Shaping a nanobody against an Acinetobacter DUF2237 protein

The target was a DUF2237 domain-containing protein from Acinetobacter, possibly just one domain of it. Its site combined a mostly looped stretch near the N-terminus with helical residues near the C-terminus.

The target sequence was: MSIHPDPNINRLNVLGEPLSSCCFDPITGYFRNGFCHTATTDLGQHTVCAQMTSEFLNYSQKVGNDLITPFPEAGFPGLKPGDFWCICVTRWVDAYQDGYAPPIKIQACHQAALSYVPLDVLMDYAV

The starting binder was a 112-residue nanobody: EVQLVESGGGLVQAGGSLRLSCVASGIPLDKYAIAWYRQPPGNERDWVATIARDKTFYADSVKGRFTVSRDNAKNTLYLQMNSLEPEDTATYYCWDVANSIWGQGTLVTVSS

A model of the two together, with the target as the first chain:
């Protein structure tokens, strides 16, 4: 008989808590289940729950990551300021380095994001 | 090598208090999220609280009764547990989220 199960790290956030939902309207996530869950098939590592700002959306479009235009074939609704969305961690890091990183819902950021960005950096943007 | 060592567990009567310690070596605690988990007898480990930098987060079941704090000079995390109830009986672990390192645990028994 098992003494105790370990926590499932694939379901934990960057704080070691159970991962919180990011957003259901628009419904986000690599799996479009409202959570910034990830898997080995998620090559983009959509692990950061970011709150869209005008600055970040415009920056992203300029650098070739158009988050404004809807793409219904991929279930992508196009984003507006205020929307929460699970974005690629490397895109968030690029924005951070360029001075355009948006705020994040820290409890909805998957712990795998920590392989790309230190917790200290993420905490500065927590809302 | 990262190590976490919990201490301070013991037997206490309901309504009482205990303070647990988690001494870390190999990492600076102020740069990492460190979580307290507990495992009641015969049950899964449950999240209790997390400290990350100057912010603390608590499970609903312990809010208002438990407080996490950190002493950076001693590289030690504390869990102050007040108003203890028999349901708080568990082995308490600290856990380094980024490195996936667990301590050995410290047993807390709350008697009626």
């Amino acid at each position: 008989m098992s003494i105790h199960p370990d926590p499932n790290i694939n379901r934990l956030n960057v704080l070691g808590e159970p991962l919180s939902s990011c957003c259901f309207d628009p419904i986000t996530g690599y799996f479009r289940n409202g959570f910034c869950h990830t898997a080995t098939t998620d090559l983009g590592q959509h692990t950061v729950c970011a709150q869209m700002t005008s600055e970040f959306l415009n920056y992203s479009q300029k650098v070739g990551n158009d988050l404004i235009t809807p793409f219904p074939e991929a279930g992508f609704p196009g984003l507006k300021p205020g929307d929460f969305w699970c974005i690629c961690v490397t895109r968030w890091v690029d924005a951070y380095q360029d001075g355009y990183a948006p705020p994040i819902k820290i409890q909805a950021c998957h712990q795998a994001a920590l392989s790309y960005v230190p917790l200290d950096v993420l905490m500065d943007y927590a809302v | 090598e990262v190590q976490l060592v919990e201490s301070g567990g013991g037997l206490v009567q309901a309504g009482g208090s205990l303070r647990l310690s988690c001494v870390a070596s190999g990492i600076p605690l102020d740069k990492y999220a460190i979580a307290w988990y507990r495992q009641p007898p015969g049950n899964e480990r449950d999240w209790v609280a997390t400290i990350a930098r100057d912010k603390t987060f608590y499970a609903d079941s312990v809010k208002g009764r438990f407080t996490v704090s950190r002493d950076n000079a001693k590289n030690t995390l504390y869990l102050q547990m007040n108003s203890l109830e028999p349901e708080d009986t568990a082995t308490y672990y600290c856990w380094d989220v980024a490195n996936s390192i667990w301590g050995q645990g410290t047993l807390v028994t709350v008697s009626s």

Residues are numbered sequentially along each chain, not by an antibody scheme. Every structure and binding effect here was computed, and none was measured.

At the start, the binder's framework lay along the target's H4 to P7 and E17 to P18, CDR3 met the region around G16, and CDR2 reached L15, Q107 and the helix carrying D120, M123 and D124. Each mutant was built from, and compared with, the best design so far, the incumbent.

The first mutant, Y32R with A52G, was predicted to bind worse. The binder's Y32, in CDR1, had grazed the target's L119, while A52, in CDR2, had rested on M123. A charge beside leucine or the loss of a methyl group could have hurt, but the mutant had no reliable pose to inspect.

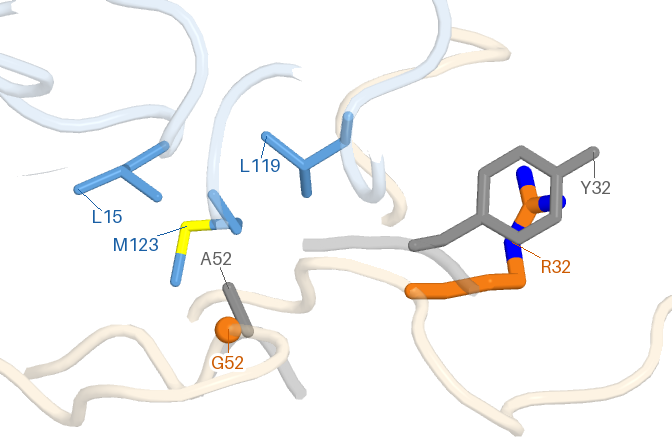
A52G and Y32R are overlaid on the earlier pose near L15, L119 and M123, with old side chains gray, new ones orange and target residues blue. These views use one predicted model apiece and draw its polar contacts as dashes; a bond that most other predictions lack is treated as absent in the text.

T50W and F57L, both in CDR2, were predicted to impair binding. T50 had touched the target's L15 and hydrogen-bonded to its backbone, and F57 had lain against L15 and Q107. Tryptophan may have been too large to replace threonine, though the placement was too uncertain to tell.

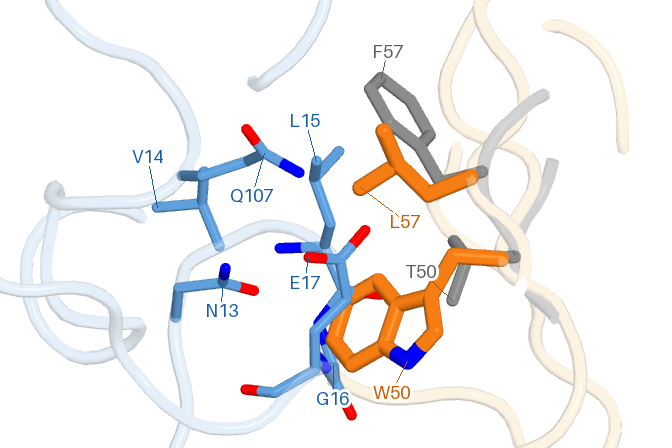
F57L and T50W are laid onto the earlier pose near target L15, G16, E17 and Q107.

At the same positions, T50N with F57A was also predicted to bind worse, without a dependable pose. Asparagine can hydrogen-bond, but perhaps not with threonine's geometry, and alanine removed the ring that had covered the target's L15.

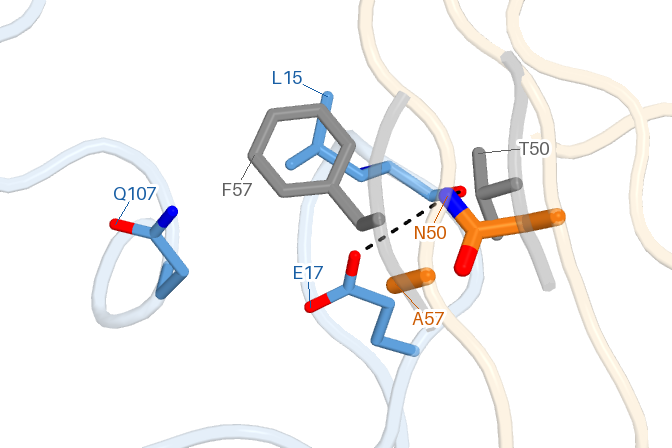
T50N and F57A are shown with target L15, E17 and Q107.

A52V with R53K gave worse predicted binding and no settled pose. The binder's R53, in CDR2, had formed salt bridges with the target's D120 and D124, bonded to the D120 backbone and leaned on M123. Lysine kept the charge but lacked arginine's broad hydrogen-bonding head, and valine may have crowded M123.

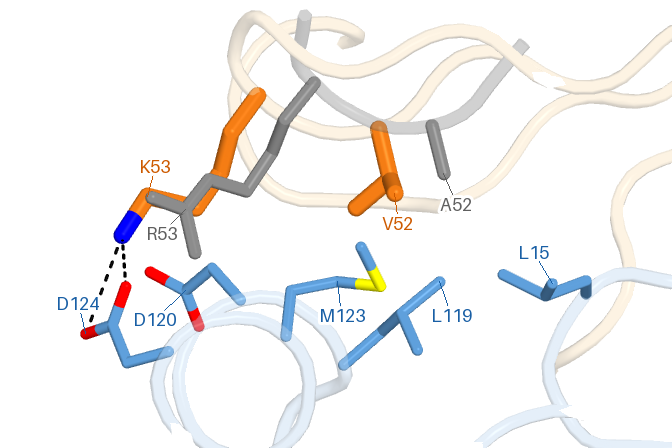
R53K and A52V appear with target L119, D120, M123 and D124.

Y32V with F57T was predicted to improve binding and became the incumbent. V32 only brushed the target's L119, as tyrosine had. T57 gave up the ring's contacts with L15 and Q107 for a hydrogen bond to E17. That polar pairing plausibly helped, although the edits were not separated. Elsewhere, the binder's Y37 and W102 lost contact with the target's P7, and W95 with I9.

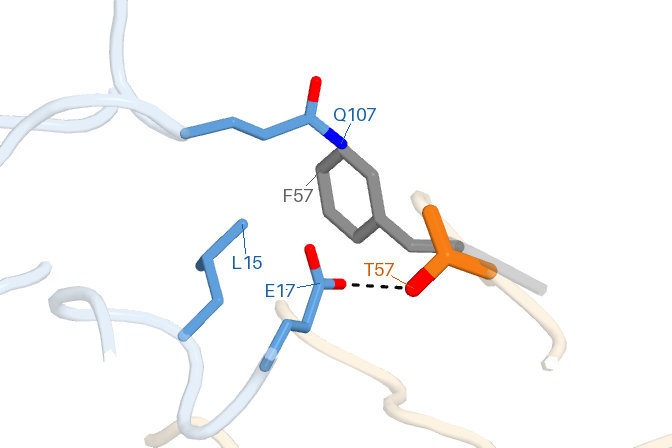
F57T is shown with target L15, E17 and Q107.

On this background, R53N with T57R was predicted to bind far worse. Short, neutral asparagine could not reproduce the salt bridges to the target's D120 and D124, and T57's hydroxyl, the partner of E17, was gone. Arginine might in principle have paired with E17, but no credible pose emerged.

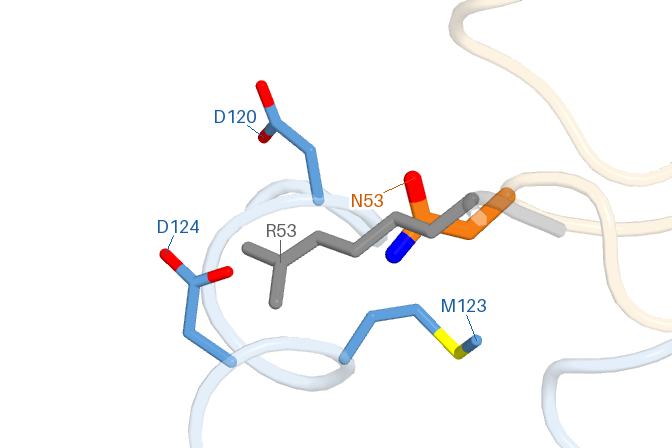
R53N is shown with target D120, M123 and D124.

T50V with K55G was predicted to impair binding severely, leaving the placement unresolved. T50 had been touching the target's L15 and E17 and bonding to the L15 backbone. Valine has nearly the same shape without the hydroxyl, which suggested that the bond mattered. K55 had no lasting target contact by then, but glycine there could have loosened CDR2.

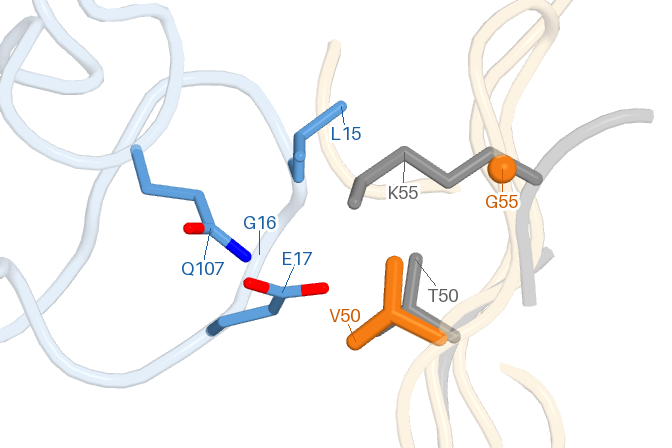
T50V and K55G are laid onto the earlier pose near target L15, G16, E17 and Q107.

Pairing R53N with T57I gave much worse predicted binding, again with no trustworthy pose. Isoleucine could not hydrogen-bond to the target's E17, and position 53 could no longer offer a charge to D120 and D124. Either loss might have been responsible.

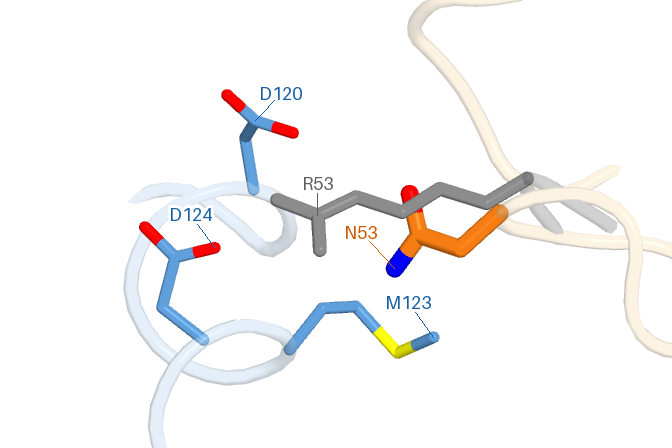
R53N is laid onto the earlier pose beside target D120, M123 and D124.

A35T with V97I was predicted to bind far better and took over as the incumbent. In CDR1, A35 had scarcely reached the target's G16, whereas T35 sat against it. In CDR3, I97 kept valine's contacts with L15 and G16 and added L12 and Q111. Glycine leaves room for a close approach, and these modest enlargements probably filled the space around it.

The pose also shifted. The binder's Y37 regained the target's P7, R45 packed against H4, and T50 left L15 to hydrogen-bond with E17. R53 lost its salt bridge to D120 but kept the one to D124.

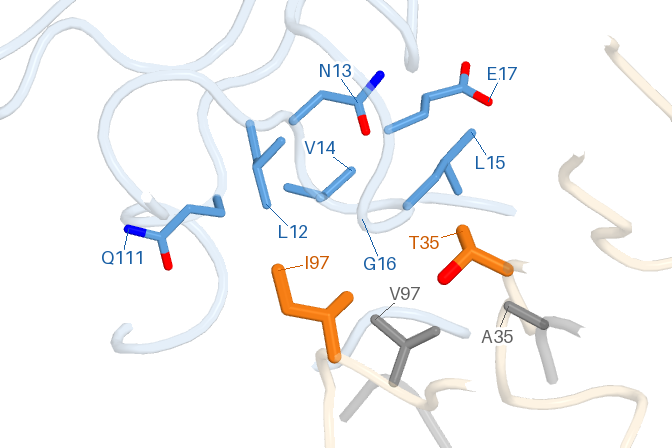
V97I and A35T are shown with target L12, L15, G16 and Q111.

T50H with R53N was predicted to bind far worse and could not be placed reliably. A bulkier ring replaced the threonine now bonded to the target's E17, while asparagine removed the charge facing D124. Both anchors may have been disturbed.

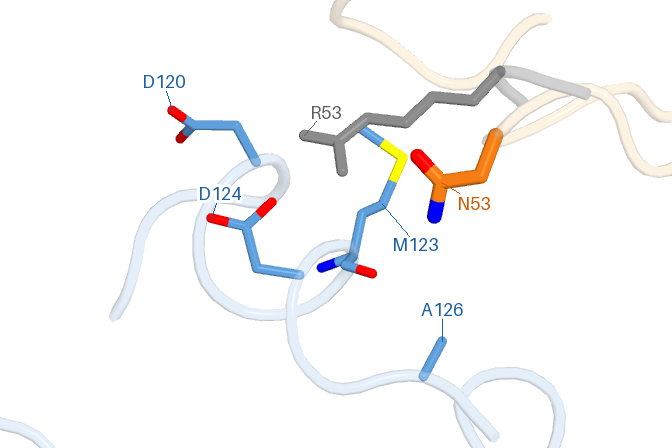
R53N is laid onto the earlier pose near target D120, M123, D124 and A126.

R53G with I97V was predicted to impair binding greatly, with no clear pose. Glycine removed the side chain that had met the target's M123 and D124. Valine, in the earlier designs, had not reached L12 or Q111, so the CDR3 fit may have suffered too.

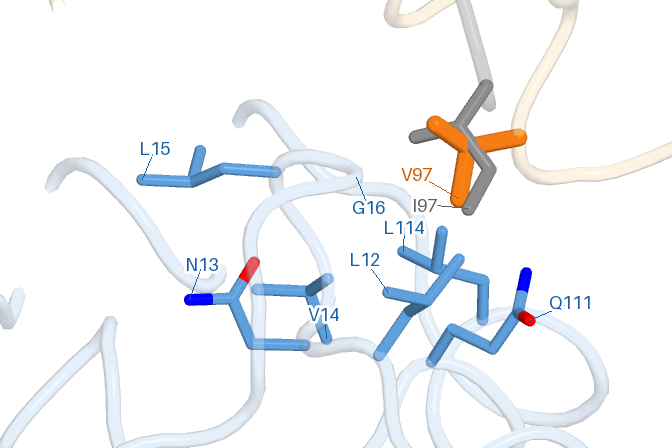
I97V is shown with target L12, L15, G16 and Q111.

P28D with K55R was predicted to bind better, and both edits entered the incumbent. Position 28, in CDR1, made no consistent target contact before or after. K55 had made none either, but R55 lay across the target's L15 and formed a salt bridge with E17. Arginine's reach made it the likelier contributor, though an indirect effect of D28 could not be excluded.

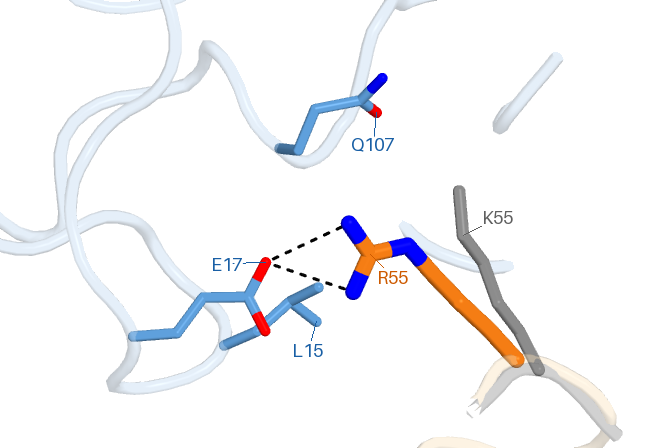
K55R is shown with target L15, E17 and Q107.

D30N with R53L was predicted to impair binding. In CDR1, D30 had skimmed the target's M123, and N30 only skimmed D120 and M123. L53 kept the contact with M123 but lost the salt bridge to D124, suggesting that nonpolar packing alone was not enough there. A new hydrogen bond from the binder's R45 to the target's P5 backbone did not make up the difference.

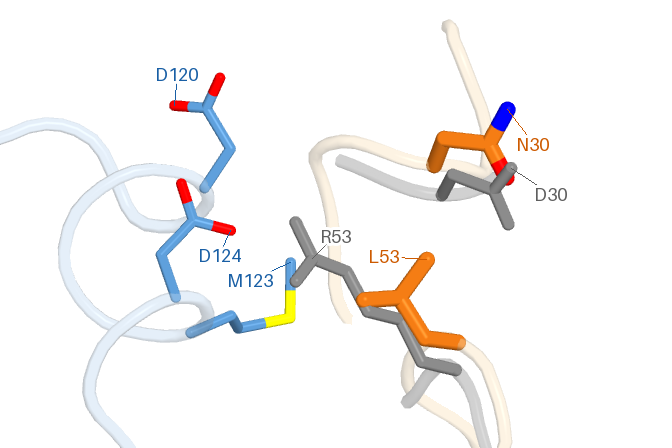
R53L and D30N appear with target D120, M123 and D124.

D30N with I97Y was predicted to bind far worse. N30 stayed at the fringe of the target's M123. Y97 looked attractive locally, keeping isoleucine's contacts with L15, G16 and Q111 while adding L12, L114 and a hydrogen bond to Q111. However, the binder's Y37 lost the target's P7, W95 lost G16, and W102 lost a hydrogen bond it had been making to D6. The large ring may have propped the neighbouring surfaces apart.

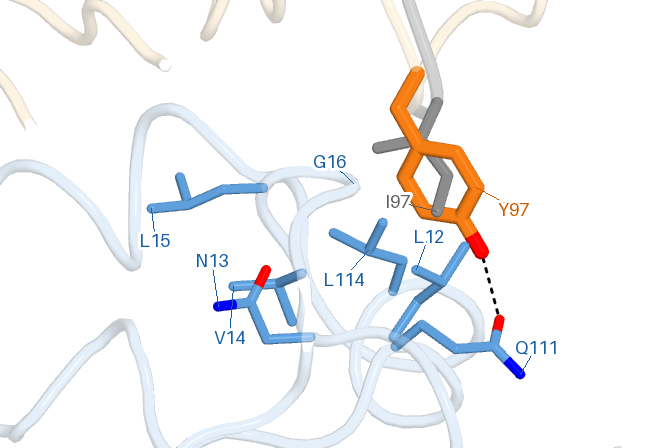
I97Y is shown with target L12, L15, G16, Q111 and L114.

For T50P with I97V, predicted binding was much worse and the pose uncertain. Proline could not supply T50's hydrogen bond to the target's E17 and may have distorted the strand. Valine also shortened the side chain that had met L15, G16 and Q111.

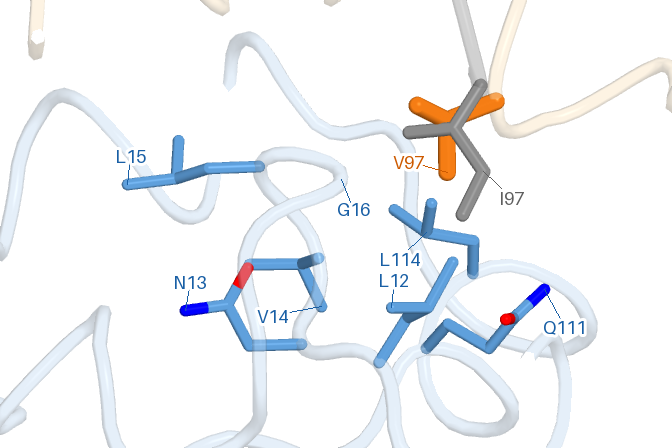
I97V appears with target L15, G16, Q111 and L114.

T50K with I97F was predicted to bind far worse. The nanobody adopted a different pose, in which K50 paired with the target's D94 instead of E17, and F97 left L15, G16 and Q111 for the target's V93, Y96, V117, P118 and V121. The larger side chains probably did not fit the original arrangement.

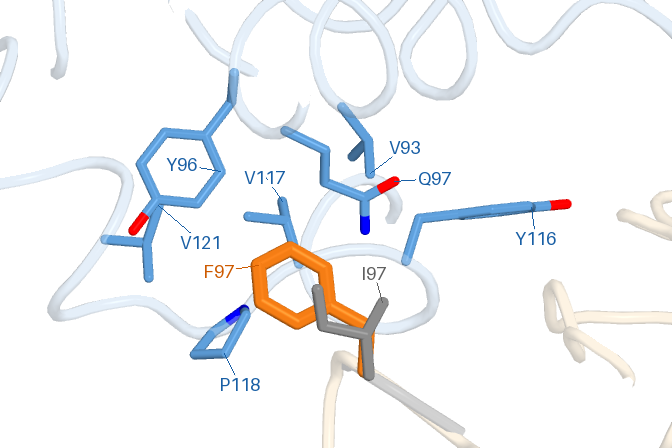
I97F is shown near target V93, Y96, V117, P118 and V121, with the earlier binder laid onto the mutant's pose.

K31L with R55N was predicted to impair binding sharply. In CDR1, L31 still touched the target's D120, but put a nonpolar group beside the acid where lysine had offered a positive charge. N55 lost both arginine's contact with L15 and its salt bridge to E17. That was the more visible loss, although both edits may have contributed.

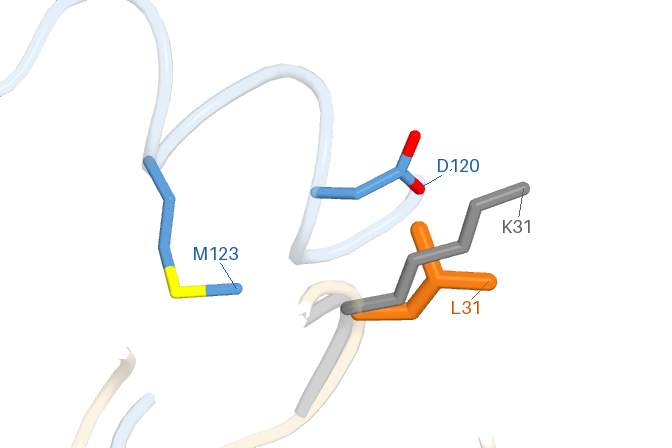
K31L is shown with target D120 and M123.

The best design overall carried P28D, Y32V, A35T, K55R, F57T and V97I. It was predicted to bind far better than the start, with a confidently modelled interface.

Its sequence was: EVQLVESGGGLVQAGGSLRLSCVASGIDLDKVAITWYRQPPGNERDWVATIARDRTTYADSVKGRFTVSRDNAKNTLYLQMNSLEPEDTATYYCWDIANSIWGQGTLVTVSS

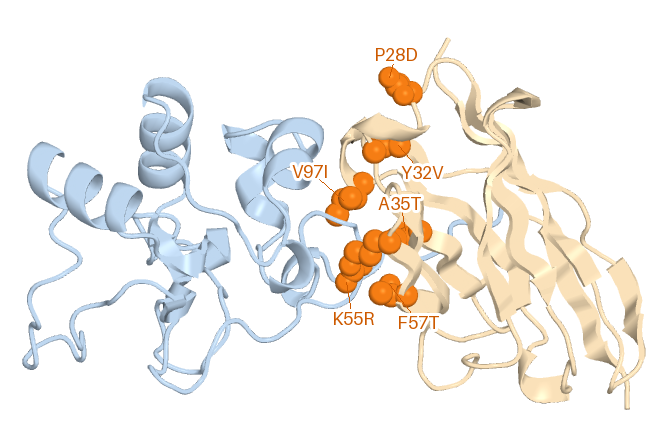
The final complex shows the target in pale blue and the binder in pale orange, with side chains that differ from the start as orange spheres.

So what did this target want? Since edits came in pairs, each preference is an inference. Around the target's L15 and G16, the predictions favored a snug fit from modest, branched side chains, with threonine at binder position 35 and isoleucine at 97. At the target's E17, they favored hydroxyls from the binder's T50 and T57, together with a salt bridge from R55. On the helix, they favored the binder's R53, which could both pack against the target's M123 and pair with D124, with K31 kept beside D120. The binder's Y37, Q39, R45, W47, Y93, W95 and W102, never edited, supported the interface along the target's N-terminal stretch.

The predictions argued against aromatic rings at binder position 97, against replacing T50, and against losing arginine at 53 or 55. Above all, they favored added contacts that left the surrounding interface seated over a bulky side chain that gained locally while its neighbours lost their hold.